Designing a minibinder against nitrilotriacetate monooxygenase component B

The target was nitrilotriacetate monooxygenase component B from Cupriavidus.

Target sequence: MTDAREFRNALGRFATGVTIVTTRTPDGEPWGVTVNSFSSVSLEPRLVLWSLAKKSYSLEAFQKTGSFVIHVLAADQEHVSNRFARGAEGKFSGVPCTDGIDGSPVLSGCAAVFQCRNTHQYDGGDHIIFLGEVRHFDTSDRESLLFYKGNYARTANALTELSELIRTEYVAAT

Starting binder sequence: MKREFFDEEDEKMYRDLFSYLNELIEENPGLSEEEIEEEFLDKLYEISPALYENKRLGREAFREVLRDVRAQ

In silico complex, binder last:
């Protein structure tokens, strides 16, 4: 157990973005899960990947659908990240979203959105690796939410803006 | 029991974690709270690595489930 924790700590030294991956099962039920395993794979064809724990409650939903949507979260979307970190159905109540080209939920306010075909799934030990072909993508000017050493993090621009707001409020209150 | 961290949409996850922690404590009465927390977080990683990897969320989940197990 100590060795596994040390390995997870070592993995956490690699700063990542934060993503939510969504799908809609054939019965119409929307699913979403927060992961930090998103990676680019190929420009031609346009391929990305992500992985999901085999014991995740949403695994079956993602395995049996033909599509998914990957959302790169913006710096102000920690609350959205936290909401979907539990990986269960029903998290969409009160969440602003639209239907994507294949019917999966598309969340608003993100730094980037990739709408994908679910092309391949590979065994990854205690995870499944999902390969997606990007059929449509959108980007915005929003700074990305980061994850590092078990904590959310920000780009330098986002931290500078927040620091200036805090300093102004402190000076005003004195 | 009033849940502050898990909501009704988390019912399956909450119940699975509650049952796990309850059995762990009953079968291992000598474990310290730190040892119990570590076993809980290992279980949580199996279900939701995002909750375990986010140190604040994982500890909040543990505190709520432990409180509820102890209160029954």
């Amino acid at each position: 157990m100590t060795d596994a924790r040390e390995f997870r700590n070592a993995l956490g030294r690699f700063a990542t973005g934060v993503t939510i991956v969504t799908t809609r099962t054939p019965d119409g039920e929307p699913w979403g899960v927060t992961v930090n395993s998103f990676s680019s794979v190929s420009l031609e064809p346009r391929l990305v990947l992500w992985s999901l724990a085999k014991k995740s409650y949403s695994l079956e939903a993602f395995q049996k659908t033909g599509s998914f949507v990957i959302h790169v979260l913006a710096a102000d979307q920690e609350h959205v990240s936290n909401r979907f970190a539990r990986g269960a159905e029903g998290k969409f109540s009160g969440v602003p979203c639209t239907d994507g080209i294949d019917g999966s939920p598309v969340l608003s306010g993100c730094a980037a959105v990739f709408q994908c075909r679910n092309t391949h799934q590979y065994d990854g030990g205690d995870h499944i690796i999902f390969l997606g072909e990007v059929r449509h993508f959108d980007t915005s000017d929003r700074e990305s939410l980061l994850f590092y050493k078990g904590n959310y993090a920000r780009t330098a621009n986002a931290l500078t803006e927040l620091s200036e707001l805090i300093r102004t409020e402190y000076v005003a209150a004195t | 029991m009033k849940r502050e961290f898990f909501d009704e949409e988390d019912e399956k996850m909450y119940r699975d974690l509650f049952s796990y922690l309850n059995e762990l404590i009953e079968e291992n009465p000598g474990l310290s709270e730190e040892e119990i927390e570590e076993e809980f977080l290992d279980k949580l990683y199996e279900i939701s690595p995002a909750l375990y990897e986010n140190k604040r969320l994982g500890r909040e989940a543990f505190r709520e489930v432990l409180r509820d197990v102890r209160a029954q």

All structures and binding effects described here were predicted by computation, and none was measured in a laboratory.

The first candidate, p.Phe5Met/p.Tyr45Lys, amounted to a predicted setback. It replaced aromatic residues in the binder's opening loop and second helix with flexible ones. Neither it nor the starting design could be placed reliably on the target, so contacts offered no explanation. The starting design remained the reference, the best design so far.

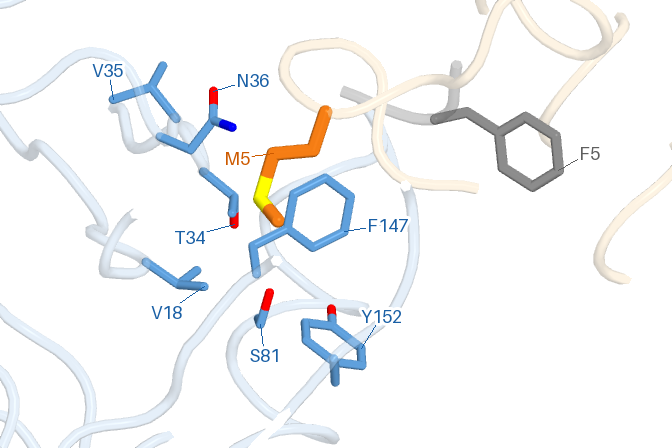
The p.Phe5Met site, with the old binder laid onto the new pose and target Val18, Thr34, Asn36, Phe147 and Tyr152 drawn; in close-ups, old side chains are gray, new ones orange and target residues blue. Dashes in these pictures mark polar contacts in a single prediction; the text counts only contacts that most of the models share.

After p.Ala50Phe, the binder showed a large gain in predicted affinity. A well-defined complex appeared, with the new ring on the binder's third helix lying against target Val18, Thr34, Asn36, Ala85, Phe147 and Tyr152. This largely nonpolar patch, built mostly from strands, probably offered an anchorage that alanine's methyl group was too small to use. This candidate became the reference.

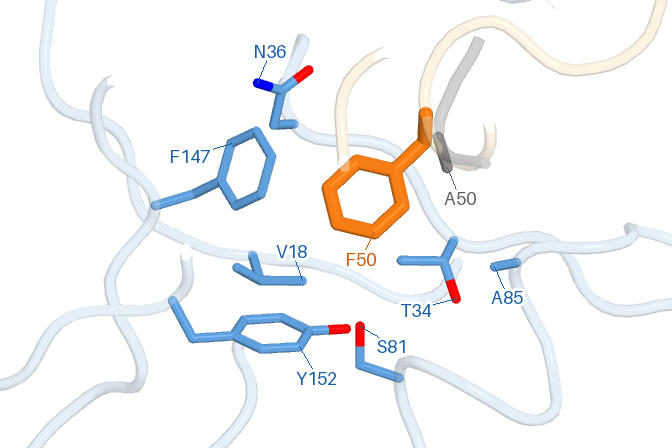
The p.Ala50Phe change among target Val18, Thr34, Asn36, Ala85, Phe147 and Tyr152.

Next came p.Glu9Gly/p.Phe50Ala, and the computed verdict was a loss. Binder Ala50 reached only target Thr34 and Ala85, giving up the aromatic neighbors. In the opening loop, Glu9 had formed a salt bridge with target Arg83 and rested against Gly90 and Lys91, whereas glycine merely grazed Ala88. The result fitted an anchoring role for the ring, though either change could have contributed.

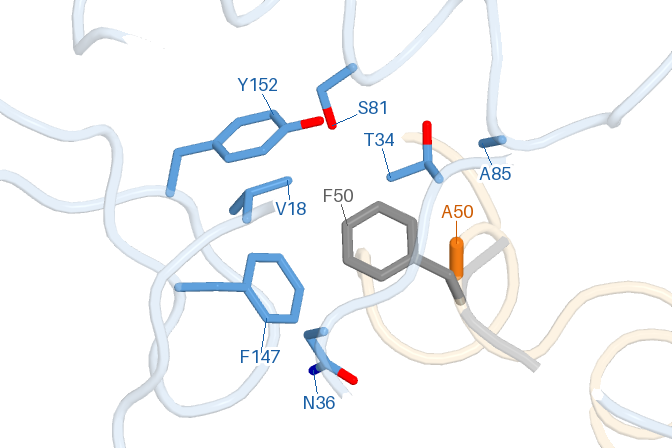
The p.Phe50Ala change with target Val18, Thr34, Asn36, Ala85, Phe147 and Tyr152.

Introduced into the reference, p.Phe5Asp produced a large loss in predicted binding. Binder Phe5 had lain against target Arg86 and hydrogen-bonded to it through its backbone. With aspartate, the binder had no dependable placement. An acid might seem a natural partner for arginine, but this lone change suggested that a broad face against the arginine side chain was worth more here than an opposite charge.

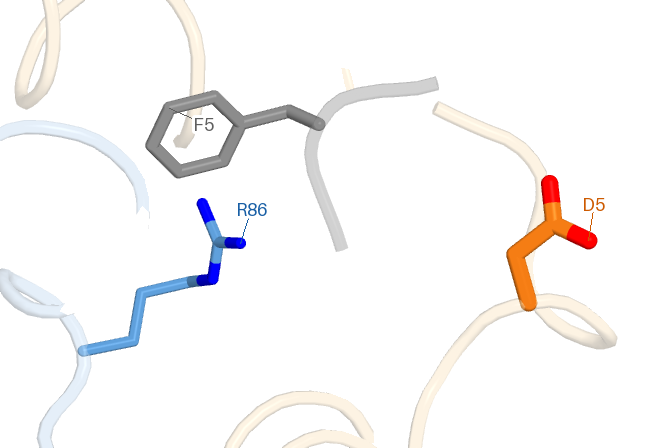
The p.Phe5Asp change beside target Arg86, with the variant laid onto the earlier design's pose.

The pair p.Asp16Tyr/p.Asn54Tyr seemed strongly unfavorable to modelled binding. Asp16, in the binder's first helix, had hydrogen-bonded to target Tyr57. Binder Asn54, in the loop after the third helix, had touched target Phe147 and hydrogen-bonded to Tyr152. The candidate settled into no clear pose, perhaps because one or both rings crowded sites suited to small polar groups.

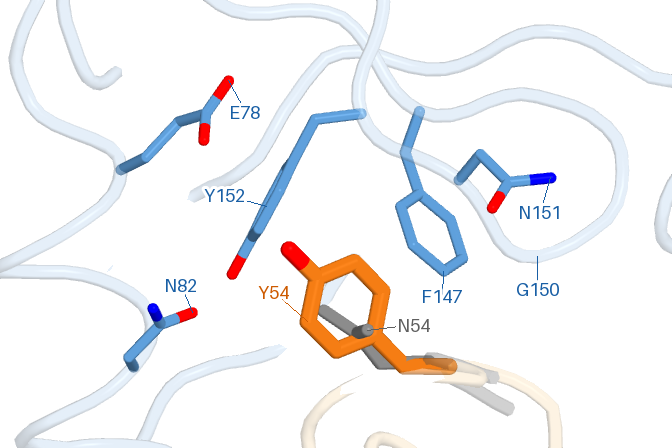
The p.Asn54Tyr change near target Asn82, Phe147 and Tyr152, with the variant laid onto the earlier design's pose.

The likely effect of p.Phe6Tyr/p.Asp42Glu was weaker predicted binding. Phe6, in the binder's opening loop, had leaned on target Arg86, but tyrosine found no consistent partner. On the binder's second helix, Asp42 had formed salt bridges with target Arg5 and Arg8, while the longer glutamate kept only Arg8. Both changes were chemically conservative, yet each site gave up a contact.

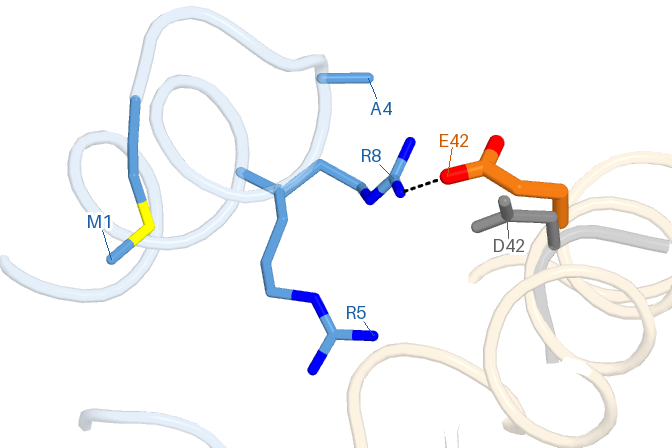
The p.Asp42Glu change beside target Arg5 and Arg8.

In summary, p.Leu51Ala/p.Leu57Gly was a major predicted setback. Binder Leu51, next to the anchoring ring, had only brushed target Ala85 and Arg86, and Leu57 in the fourth helix had rested on target Asn82. No convincing complex remained. Trimming the leucines removed nonpolar surface, and glycine may also have loosened its helix, so the cause could have lain partly in the binder's own fold.

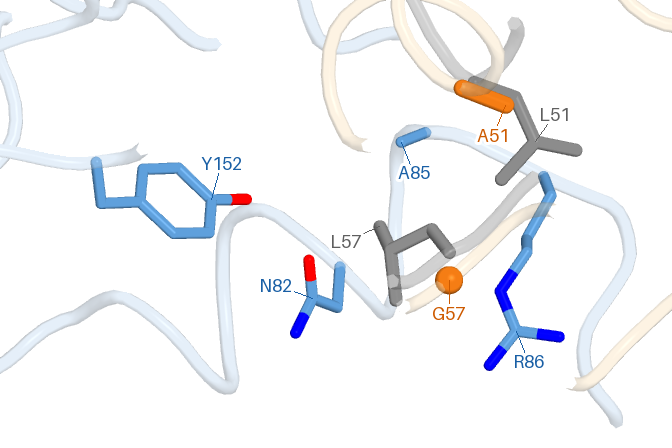
The p.Leu51Ala/p.Leu57Gly changes near target Asn82, Ala85, Arg86 and Tyr152.

With p.Asp42Glu/p.Ile47Met, computed affinity fell far below that of the reference. Binder Glu42 again paired with target Arg8 but not Arg5, and binder Glu38 also left Arg5. Ile47, in the second helix, had sat against target Tyr57, whereas methionine only skimmed Ser56 and Tyr57. A new contact between binder Leu51 and target Arg86 did not compensate. The drop exceeded that of the earlier Glu42 candidate, hinting at a cost from methionine without isolating it.

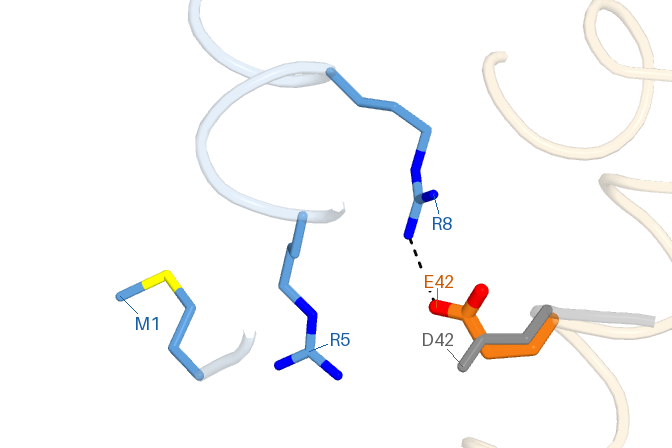
The p.Asp42Glu change with target Met1, Arg5 and Arg8.

For p.Phe5Asn/p.Met13Arg, the predicted verdict was a heavy loss. Binder Phe5 had covered target Arg86, and Met13 in the first helix had contacted both Tyr57 and Arg86 of the target. The candidate's position became uncertain. Asparagine lacked the ring, as aspartate had, and the new arginine may have been repelled by Arg86.

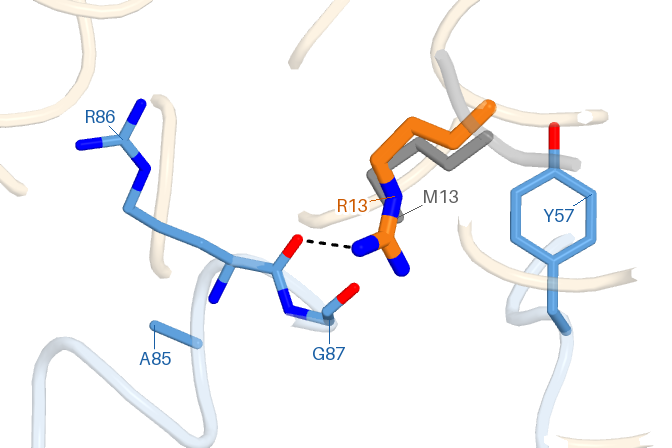
The p.Met13Arg change near target Tyr57, Ala85 and Arg86.

On its own, p.Glu53Val caused a steep loss in modelled binding. Glu53, on the binder's third helix, had lain against target Phe147, and with valine no trustworthy pose emerged. Making a residue more hydrophobic was evidently not enough beside an aromatic partner. Valine may have been too short to reach, and its branching close to the backbone tends to suit helices poorly.

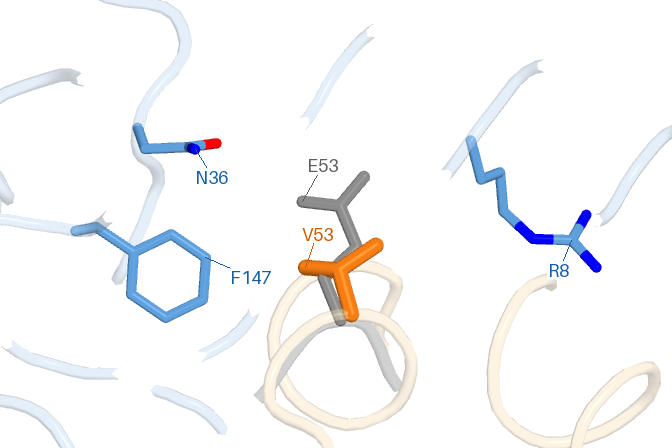
The p.Glu53Val change near target Arg8, Asn36 and Phe147.

It seemed that p.Met13Leu/p.Tyr52Phe was highly unfavorable to predicted binding. Binder Met13 had spanned target Tyr57 and Arg86, while Tyr52 in the third helix had both touched and hydrogen-bonded to target Arg8. The complex was no longer well defined. Leucine's shorter, branched shape or the missing tyrosine hydroxyl might have been responsible, but the pair could not distinguish them.

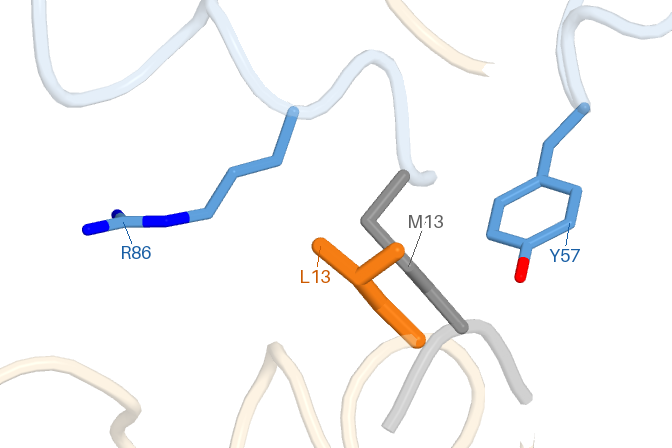
The p.Met13Leu change beside target Tyr57 and Arg86.

The expected effect of p.Ile47Phe/p.Glu53Tyr was that binding became neither stronger nor weaker. Binder Phe47 kept target Tyr57 and added Lys55. Binder Tyr53 kept target Phe147, reached Arg8 and Gly12, and hydrogen-bonded to the Arg8 backbone. However, binder Lys43 drew close to the like-charged target Lys55, binder Glu38 left target Arg5, and binder Pro49 left target Ala53. Gains and costs may have cancelled, and the reference was retained.

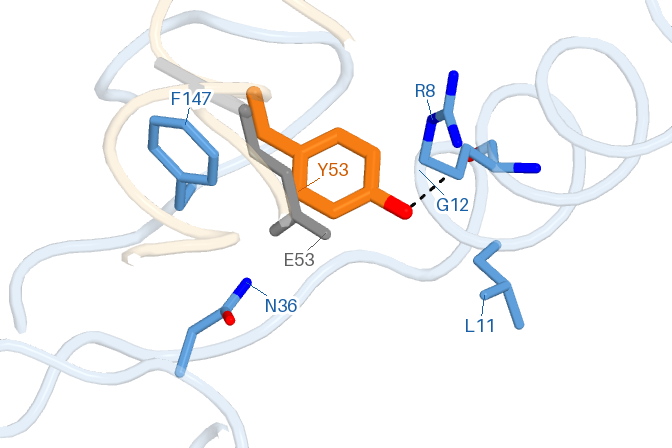
The p.Glu53Tyr change with target Arg8, Leu11, Gly12 and Phe147.

Taken together, p.Phe5Glu/p.Phe50Leu represented a severe computed setback. It removed the binder rings that had met target Arg86 and the patch around Val18, Phe147 and Tyr152, leaving no credible pose. Leucine might have filled that patch less well, but an acid at binder position 5 had already been very costly alone, so leucine's share was unknown.

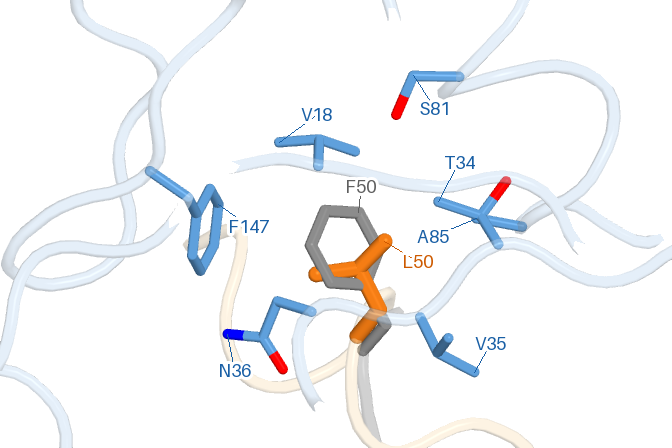
The p.Phe50Leu change among target Val18, Thr34, Asn36, Ala85 and Phe147.

After p.Leu51Met/p.Glu53Trp, the binder gained predicted affinity over the reference. Met51 settled against target Ala85 and Arg86, which leucine had scarcely reached. Trp53 retained target Phe147 and extended to Arg8 and Leu11. Elsewhere, binder Tyr45 traded target Arg8 for a hydrogen bond and close contact with Asp126, while binder Phe6 and Asp10 stopped leaning on Arg86. Fuller packing by the third helix plausibly explained the gain, though neither change was tested alone. Both entered the new reference.

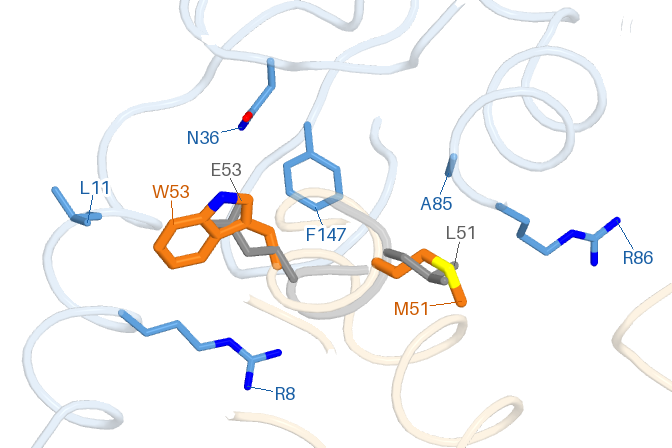
The p.Leu51Met/p.Glu53Trp changes with target Arg8, Leu11, Ala85, Arg86 and Phe147.

The verdict on p.Glu9Ser/p.Lys12Arg was a predicted gain. At binder position 9, serine exchanged glutamate's salt bridge with target Arg83 and contact with Gly90 for a hydrogen bond and contact with Lys91. In the first helix, Arg12 touched target Tyr57 as lysine had, and added a salt bridge with Glu89, perhaps through its longer reach. Binder Phe6 and Asp10 returned to target Arg86. The hydrogen bonds from binder Phe5 to Arg86 and binder Asn54 to Tyr152 disappeared, suggesting that neither was essential. This candidate became the reference.

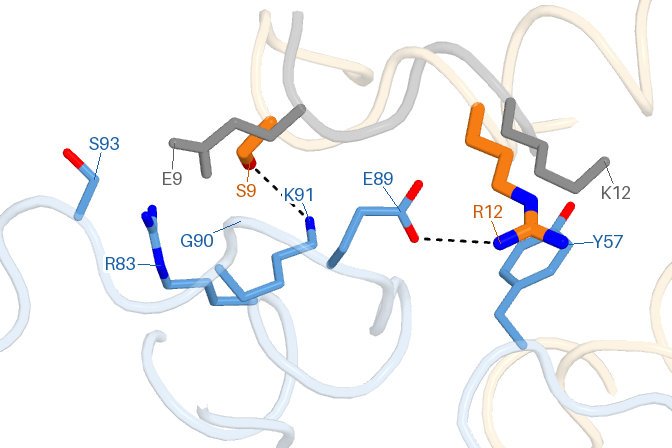
The p.Glu9Ser/p.Lys12Arg changes with target Tyr57, Arg83, Glu89 and Lys91.

Placed in that reference, p.Pro49Asn produced a loss in computed binding. Pro49, at the start of the binder's third helix, had nestled against target Ala53 and His127, whereas asparagine kept only His127. Binder Lys55 also lost its hydrogen bond to the backbone of target Lys149. Proline probably supplied both a compact nonpolar surface and rigidity beside the Phe50 anchor.

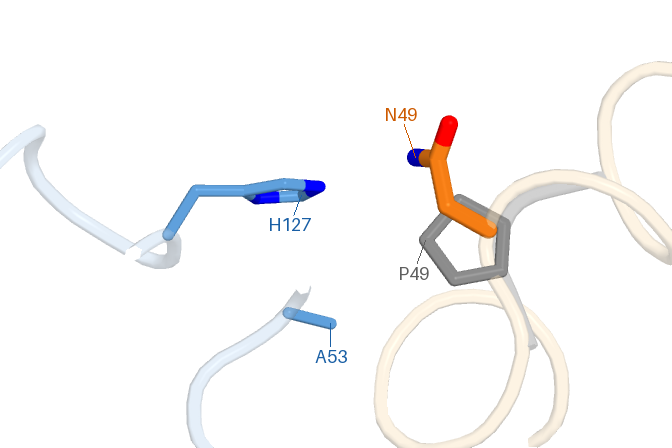
The p.Pro49Asn change beside target Ala53 and His127.

The combination p.Arg12Lys/p.Ser48Thr appeared unfavorable to predicted binding. Binder Lys12 kept target Tyr57 but lost the salt bridge to Glu89. In the loop before the third helix, Thr48 preserved serine's hydrogen bond to the backbone of target Ala85. Binder Phe5 regained its backbone bond to target Arg86, but Phe6 left Arg86 and Pro49 left target His127. The result was consistent with a preference for arginine, although threonine's extra methyl could also have contributed.

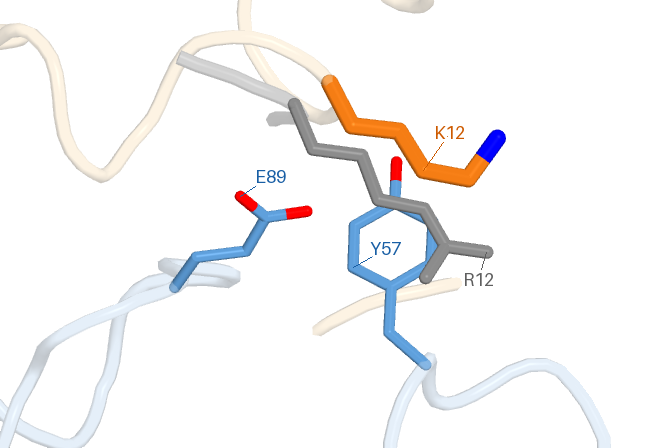
The p.Arg12Lys change with target Tyr57 and Glu89.

The best design overall carried p.Glu9Ser/p.Lys12Arg/p.Ala50Phe/p.Leu51Met/p.Glu53Trp. It had a confidently modelled interface and was predicted to bind far better than the starting design.

Final binder sequence: MKREFFDESDERMYRDLFSYLNELIEENPGLSEEEIEEEFLDKLYEISPFMYWNKRLGREAFREVLRDVRAQ

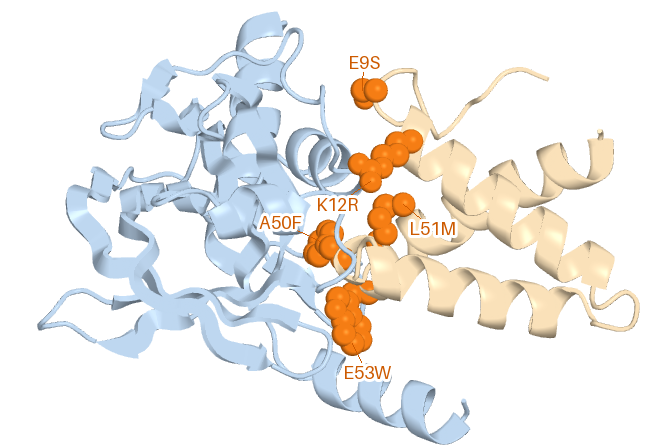
The whole final complex, with the target pale blue, the binder pale orange and side chains that differ from the start shown as orange spheres.

Above all, the predictions favored phenylalanine at binder position 50, against target Val18, Thr34, Asn36, Phe147 and Tyr152. Around it they favored proline at 49 for target Ala53 and His127, methionine at 51 for Ala85 and Arg86, and a large aromatic at 53 for Arg8, Leu11 and Phe147. The best design also kept binder Tyr52 against target Arg8, and Leu57 against Asn82.

Target Arg86 and Tyr57 appeared to want broad or nonpolar side chains against them, with binder Phe5 and Phe6 on the arginine, Ile47 on the tyrosine and Met13 on both. Polar partners completed the favored interface: binder Ser9 with target Lys91, Asp10 with Arg86 and Lys91, Arg12 with Glu89, Asp16 with Tyr57, Glu38 with Arg5, Tyr45 with Asp126, and Glu46 with Lys55. Binder Ser48 and Lys55 hydrogen-bonded to the target backbone.

The clearest changes to avoid, each disfavored alone in the predictions, were aspartate at binder position 5, valine at 53 and asparagine at 49. Evidence from paired changes argued more tentatively against shrinking positions 50, 51 and 57, placing tyrosine at 6, 16 or 54, replacing Met13 or Tyr52, and lengthening Asp42.